A phenylalanine on a strand near the C-terminus is the landmark of this site, with several side chains of the starting binder gathered around its ring. It belongs to the target, an XRE family transcriptional regulator from Eubacteriales. Everything here is computed rather than measured: the structures are models, and the binding effects are predictions drawn from them.

Target sequence: MNSIFEQIKNIRKPNAKLTKENQENEKDDLKDVLSGVTEEIQRVLKENNFTQEDLCRITNMSQSNISKIQNGKVVPRIETLQKIANATHTKLIISFESIEGEV

Starting binder: DEEEEEEELLEAVAAAIAAAQQQQGQPPPVEVIYDPDGGYFTLLIPGPDGTVTFYFEVPERVFRRLVRRFRVRVFLRRRDS

A model of the two together, with the target as the first chain:
């Protein structure tokens, strides 16, 4: 009987720390592929009675950027999503629904 | 050979997701944990009973290629209480 550890074929790449220059650019890096982000953020904020000001504090972002995220104008970085998840006691789940391209 | 290693990792993760989908009959709900210090993503892929079957740590470049290869949805799911 194979253990779960043997099924985890441990393909981690150790850690070249990619210490890039600090750039606090909120780019919509994955805008076209991360559907549902805006709706999920709006839903968890509503369920936790969080305001935009609460979100600014949690993420350390400006109210302008938070407003753009909530309006769907900007897709947040995954780091921002992780901060929101931590504060709302949720975990970040991604469903890989279909392979793009040919069948 | 950085590209070759990244391609092998991408294919391994994609295969694990496909295997989980085949076992479950639906896309697996993969938990993603981002580590900003290392710039890598931890992917926890569940099996049919909900326990973690596959575990990967991938650099951001591999994660981005993975999410472009699939149609993805993002959820913020309540942690079990």

That phenylalanine is Phe96, in the target strand running from Thr90 to Glu97. The binder sandwiches this strand between its own first and fourth strands, making backbone hydrogen bonds along both edges. Each candidate carries one or more swaps in the binder and is compared with the parent, the best design so far.

The first candidate has valine in place of Pro28, glutamate in place of Phe54, leucine in place of Val67 and proline in place of Val72, and is predicted to be a better binder than the start. Unlike proline, Val28 has an amide hydrogen to donate, and it pairs with the backbone of the target's Phe96. Leu67, in the second helix, trades the target's Val33 for Ile94. Pro72, in the fourth strand, leaves Ile94 and Phe96 for Val33 and adds a backbone bond to Ser35. Position 54 makes no lasting contact. The credit cannot be divided, and all four swaps go forward.

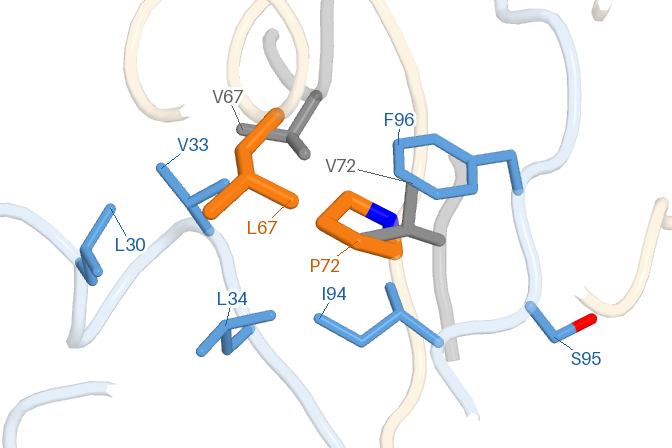
Proline in place of Val72 and leucine in place of Val67 near the target's Leu30, Val33, Leu34, Ile94 and Phe96, with old side chains gray, new ones orange and target residues blue. These views use one predicted model apiece and draw its polar contacts as dashes; the text counts only contacts that most of the models share.

With leucine in place of Pro46, the binding outlook is likely positive. The proline, in the second strand, had no regular partner, and leucine only grazes the target's Phe5 and Ile93. However, the binder's Pro27 and Pro29 now settle against the target's N-terminal helix, so the benefit may be indirect, perhaps because leucine suits a strand better. This becomes the parent.

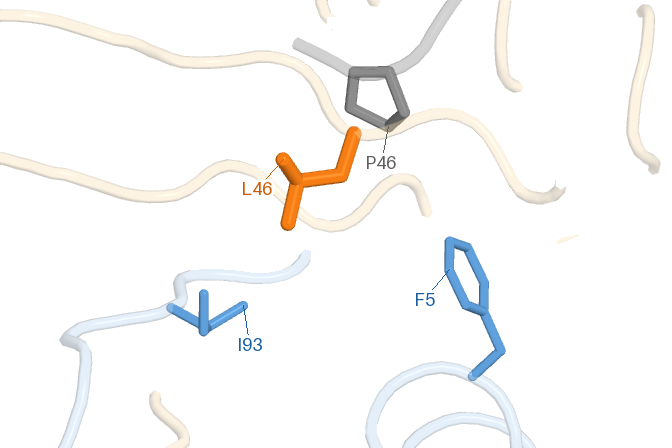
Leucine in place of Pro46, with the target's Phe5 and Ile93.

Leucine in place of Pro29 renders the binder less potent in the prediction. The proline, in the first strand, nestles against the target's Ile4, Phe5 and Ile8, whereas leucine lies on Ile93 and Ser95. The compact ring seems to offer that helix a fit that a longer hydrophobic chain cannot.

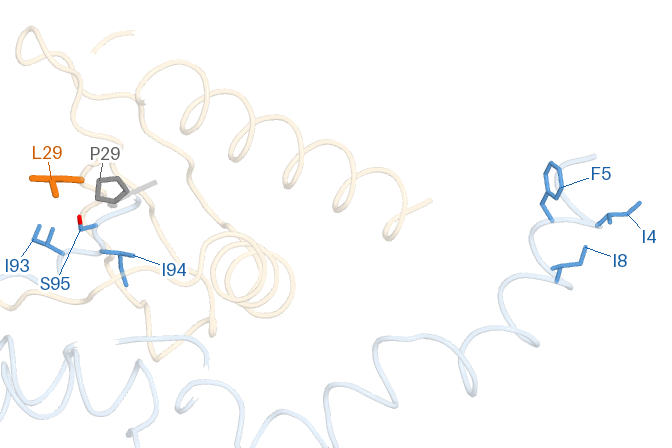
Leucine in place of Pro29, with the target's Ile4, Phe5, Ile8, Ile93 and Ser95.

For threonine in place of Gln21, glutamine in place of Arg69, tryptophan in place of Phe70 and glutamine in place of Arg79, computed binding is lower. Threonine, in the first helix, loses glutamine's hydrogen bonds to the target's Ser98, and tryptophan trades Glu97 and Ser98 for Ile99. Position 69 had little contact to lose, and Gln79 keeps the arginine's partners. The binder shifts, plausibly because its hold beside Phe96 has changed.

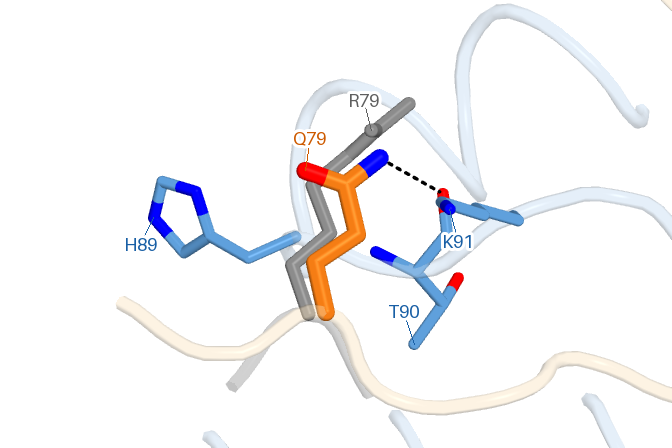
Glutamine in place of Arg79, with the target's His89, Thr90 and Lys91.

Methionine in place of Val30, isoleucine in place of Leu46, leucine in place of Val74 and isoleucine in place of Arg78 are predicted to leave a far poorer binder. In the fourth strand, Leu74 abandons the target's Leu34 and the backbone bond to Ser35 for Leu92 and Ile94, while Ile78 forfeits the salt bridge to Glu47. Met30 adds packing on Ile94, and Ile46 loses leucine's faint contacts. Crowding and the lost charge pair could both contribute.

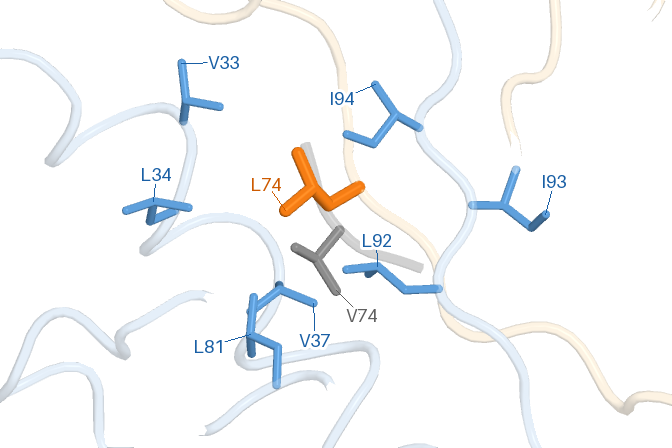
Leucine in place of Val74, with the target's Leu34, Val37, Leu92 and Ile94.

For alanine in place of Val30, the binding outlook is likely negative. This first-strand position keeps its backbone bond to the target's Ile94 and still touches Phe96, but the binder's Pro27 and Pro29 lose the N-terminal helix. A lone methyl probably fills the space less well, and alanine favors strands less than valine does.

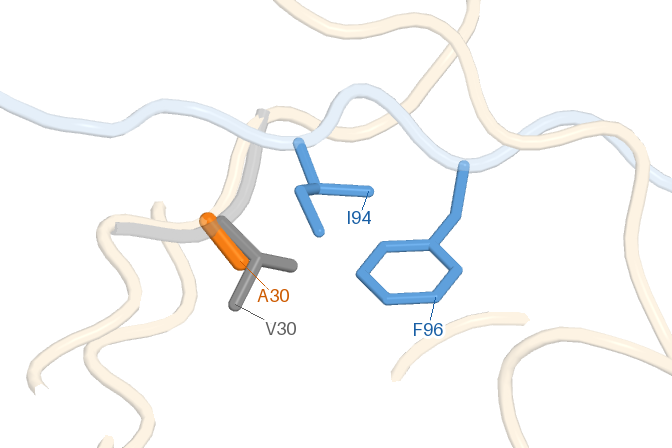
Alanine in place of Val30, with the target's Ile94 and Phe96.

Aspartate in place of Glu31, tyrosine in place of Phe41, asparagine in place of Asp49 and valine in place of Leu76 render the modelled binder much less potent. Asp31 exchanges packing on the target's Lys91 and Ile93 for a salt bridge to Lys91. Val76 loses contact with Thr90 and the backbone's hydrogen bonds to Glu40 and Arg43. Tyr41 still meets Ile78, and position 49 stays free. The binder moves, but no single swap can be blamed from this candidate alone.

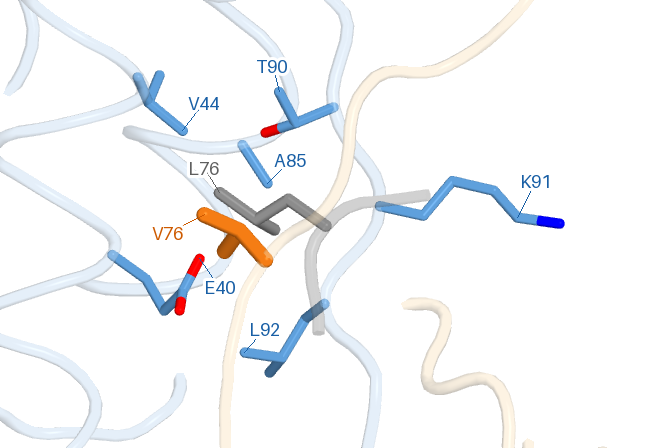
Valine in place of Leu76, with the target's Glu40, Val44, Thr90, Lys91 and Leu92.

With phenylalanine in place of Leu66, methionine in place of Val74, tyrosine in place of Leu76 and valine in place of Arg78, predicted binding is far lower. The complex is too uncertain for new contacts to be read. The original residues met the target's Phe96, Val37, Val44 and Glu47, respectively, so enlarging three packed side chains while removing a salt bridge may be more than the interface can absorb.

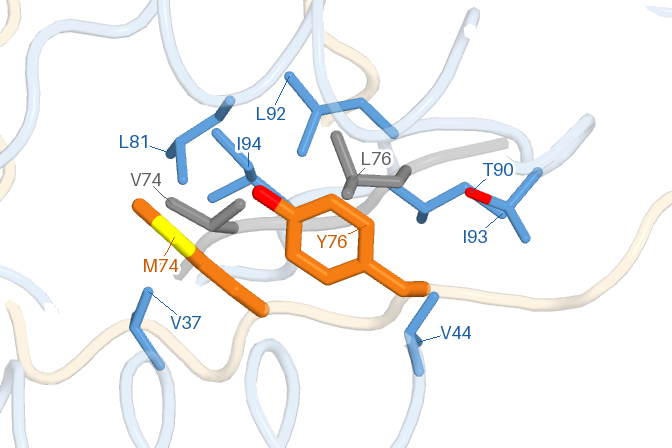
Tyrosine in place of Leu76 and methionine in place of Val74, with the target's Val37, Val44, Thr90 and Leu92.

Aspartate in place of Glu6 is predicted to leave binding essentially unchanged. Neither residue engages the target from this spot in the first helix, and the charge is conserved. The parent stays.

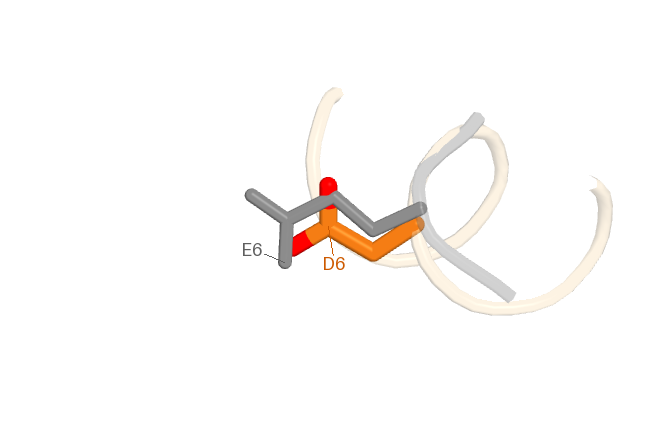
Aspartate in place of Glu6, with no target residue near enough to draw.

With tyrosine in place of Arg71, the outlook is likely neutral. The side chain moves from the target's Glu97 to Ile99, while the backbone bond to Glu97 survives. That bond may be what matters at this end of the fourth strand. The swap is not kept.

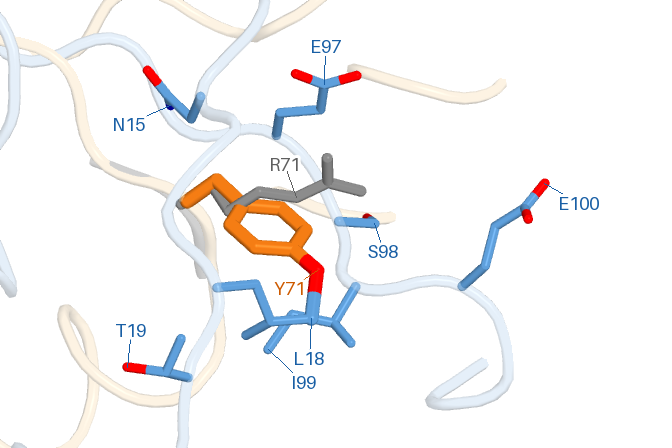
Tyrosine in place of Arg71, with the target's Glu97, Ser98, Ile99 and Glu100.

Phenylalanine in place of Val30 renders the binder far less potent in the model. The ring keeps valine's contacts and adds packing on the target's Ile94, but the binder is displaced and its Gln21 loses a hydrogen bond to the target's Ser98. Taken with the alanine and methionine candidates, this suggests a space cut to valine's size.

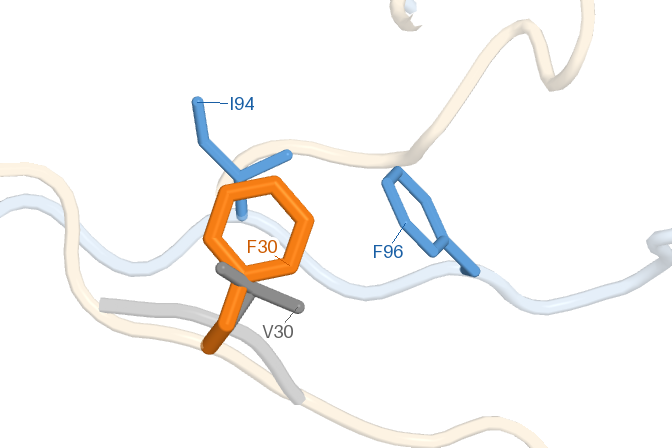
Phenylalanine in place of Val30, with the target's Ile94 and Phe96.

For tryptophan in place of Phe70, now on its own, expected binding is lower. This loop residue again stays on the target's Phe96 while exchanging Glu97 and Ser98 for Ile99, and the binder shifts. The larger ring apparently cannot sit as phenylalanine does, which could account for some of the fourth candidate's decline.

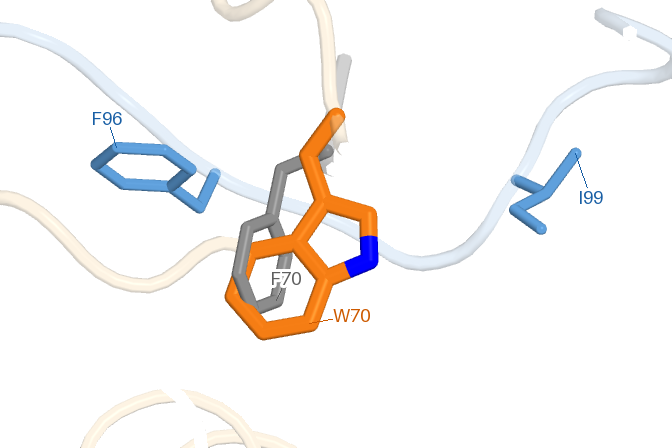
Tryptophan in place of Phe70, with the target's Phe96 and Ile99.

Glutamate in place of Gln22, glutamate in place of Pro29, valine in place of Leu67 and phenylalanine in place of Leu76 are predicted to make a poorer binder. Phe76 reaches further, adding the target's Ile41, Leu81, Ile84 and Ala85. But Glu29 leaves the N-terminal helix for Ile93, and Val67 loses Leu30, Ile94 and Phe96. Position 22 remains unengaged. Any benefit from the ring may be hidden by those losses.

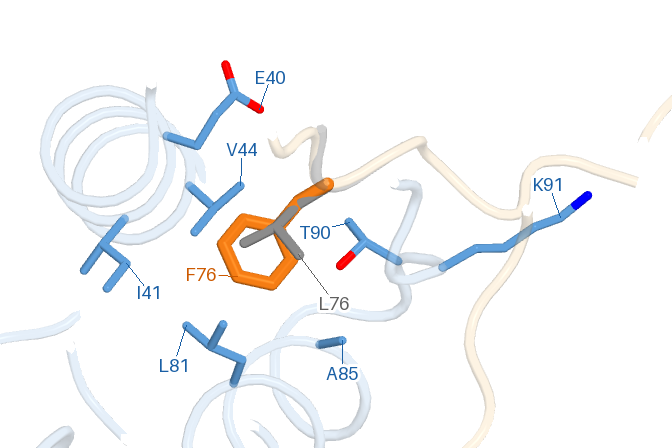
Phenylalanine in place of Leu76, with the target's Glu40, Ile41, Val44, Leu81 and Ala85.

For aspartate in place of Glu60, the binding outlook is likely neutral. Neither acid makes a lasting target contact from the second helix, so there is little to gain or lose, and the parent is retained.

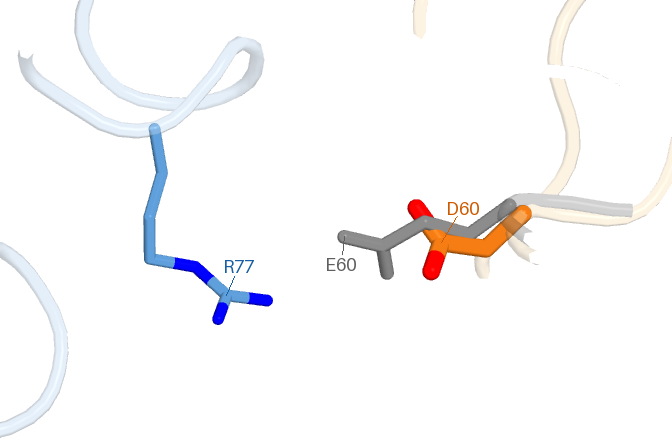
Aspartate in place of Glu60, with the target's Arg77.

Aspartate in place of Glu31, by itself, renders the binder much less potent in the prediction. It still touches the target's Ile93, but replaces packing along Lys91 with a salt bridge, and the binder's Pro27 and Pro29 lose contacts with the N-terminal helix. Glutamate's extra methylene and greater tolerance of strand geometry may be worth more than the charge pair. This swap could be enough to explain the seventh candidate.

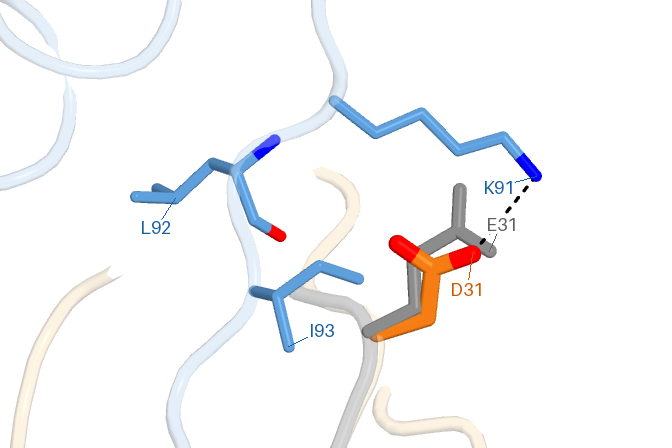
Aspartate in place of Glu31, with the target's Lys91, Leu92 and Ile93.

With asparagine in place of Asp49, leucine in place of Phe70, glutamate in place of Phe75 and glutamate in place of Arg79, computed binding is lower. Glu75 keeps its backbone bond to the target's Ile93 but loses the ring's packing on Ile4, Ile8, Ile11 and Ser95, and an acid is a poor match for those isoleucines. Leu70, like tryptophan, trades Glu97 and Ser98 for Ile99. Contacts at positions 49 and 79 are unchanged, making 70 and 75 the likelier causes.

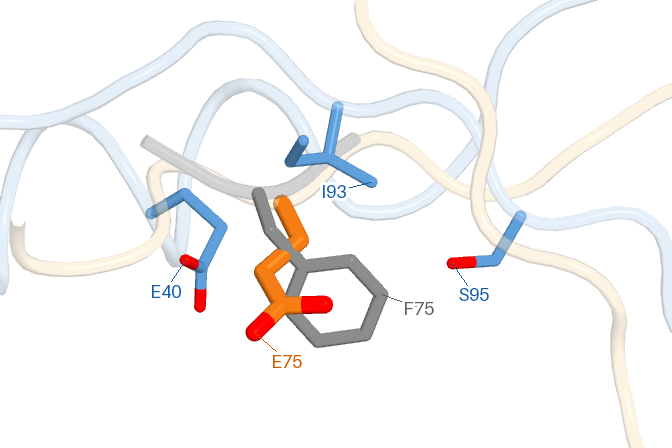
Glutamate in place of Phe75, with the target's Glu40, Ile93 and Ser95.

Phenylalanine in place of Tyr34, phenylalanine in place of Leu46, valine in place of Glu60 and isoleucine in place of Leu66 are predicted to leave a poorer binder. Phe34, in the first strand, trades packing on the target's Gln82 for Ile78. Phe46 loses leucine's light contacts, Val60 picks up Asn22, and Ile66 stays on Phe96. The binder shifts, but these modest changes offer no clear explanation.

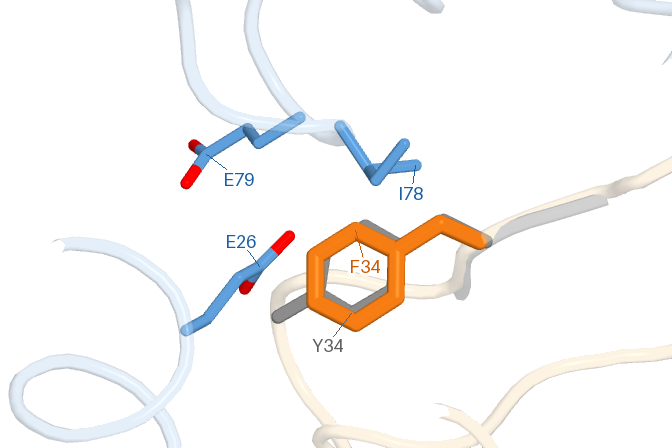
Phenylalanine in place of Tyr34, with the target's Glu26, Ile78 and Glu79.

With glutamate in place of Gln21, alanine in place of Val30, valine in place of Phe41 and valine in place of Pro72, the outlook is likely negative. Glu21 preserves glutamine's contacts and Ala30 preserves valine's, though that swap was already unfavorable alone. Val41, in the second strand, no longer reaches the target's Ile78. Val72 regains Ile94 and Phe96 but loses the bonds to Ser35. Their separate costs remain unresolved.

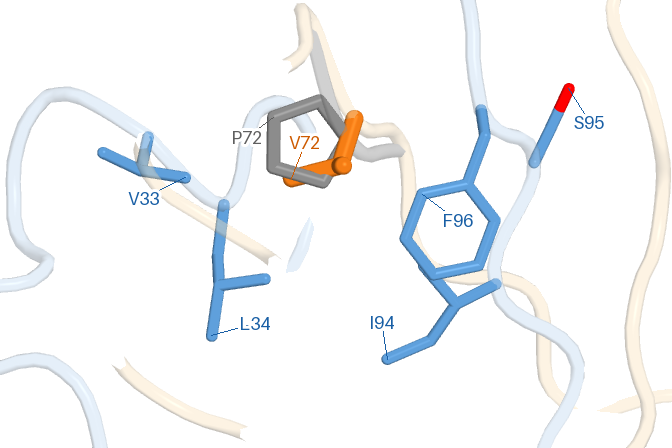
Valine in place of Pro72, with the target's Val33, Leu34, Ile94 and Phe96.

The best design overall is the second candidate, carrying Val28, Leu46, Glu54, Leu67 and Pro72. Its interface is modelled with confidence, and it is predicted to bind better than the start.

Final binder: DEEEEEEELLEAVAAAIAAAQQQQGQPVPVEVIYDPDGGYFTLLILGPDGTVTEYFEVPERVFRRLLRRFRPRVFLRRRDS

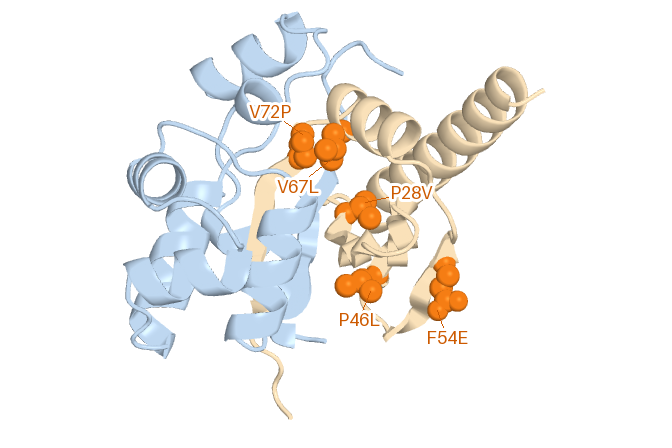
The final complex, with the target pale blue, the binder pale orange and side chains that differ from the start as orange spheres.

The predictions favor a binder that pairs with both edges of the target's strand, using positions 28, 30 and 32 on one side and 71, 73, 75 and 77 on the other. Around the target's Ile94 and Phe96 they favor closely fitted hydrophobic side chains: valine at binder position 30, phenylalanine at 70 and, less certainly, leucine at 67. They prefer proline at 29 against the N-terminal helix, leucine at 46, and glutamate at 31 across the target's Lys91 and Ile93.

With evidence only from combined swaps, they also support keeping the binder's Phe75 against the N-terminal isoleucines, Pro72 and Val74 beside the target's Ser35, hydrophobic Leu76 against Val44, Gln21 by Ser98 and Arg78 opposite Glu47. Positions 6 and 60 tolerate a shorter acid, and 71 accepts tyrosine. The things to avoid are shrinking or enlarging Val30, enlarging Phe70, replacing Pro29 and shortening Glu31, even for the sake of a new salt bridge.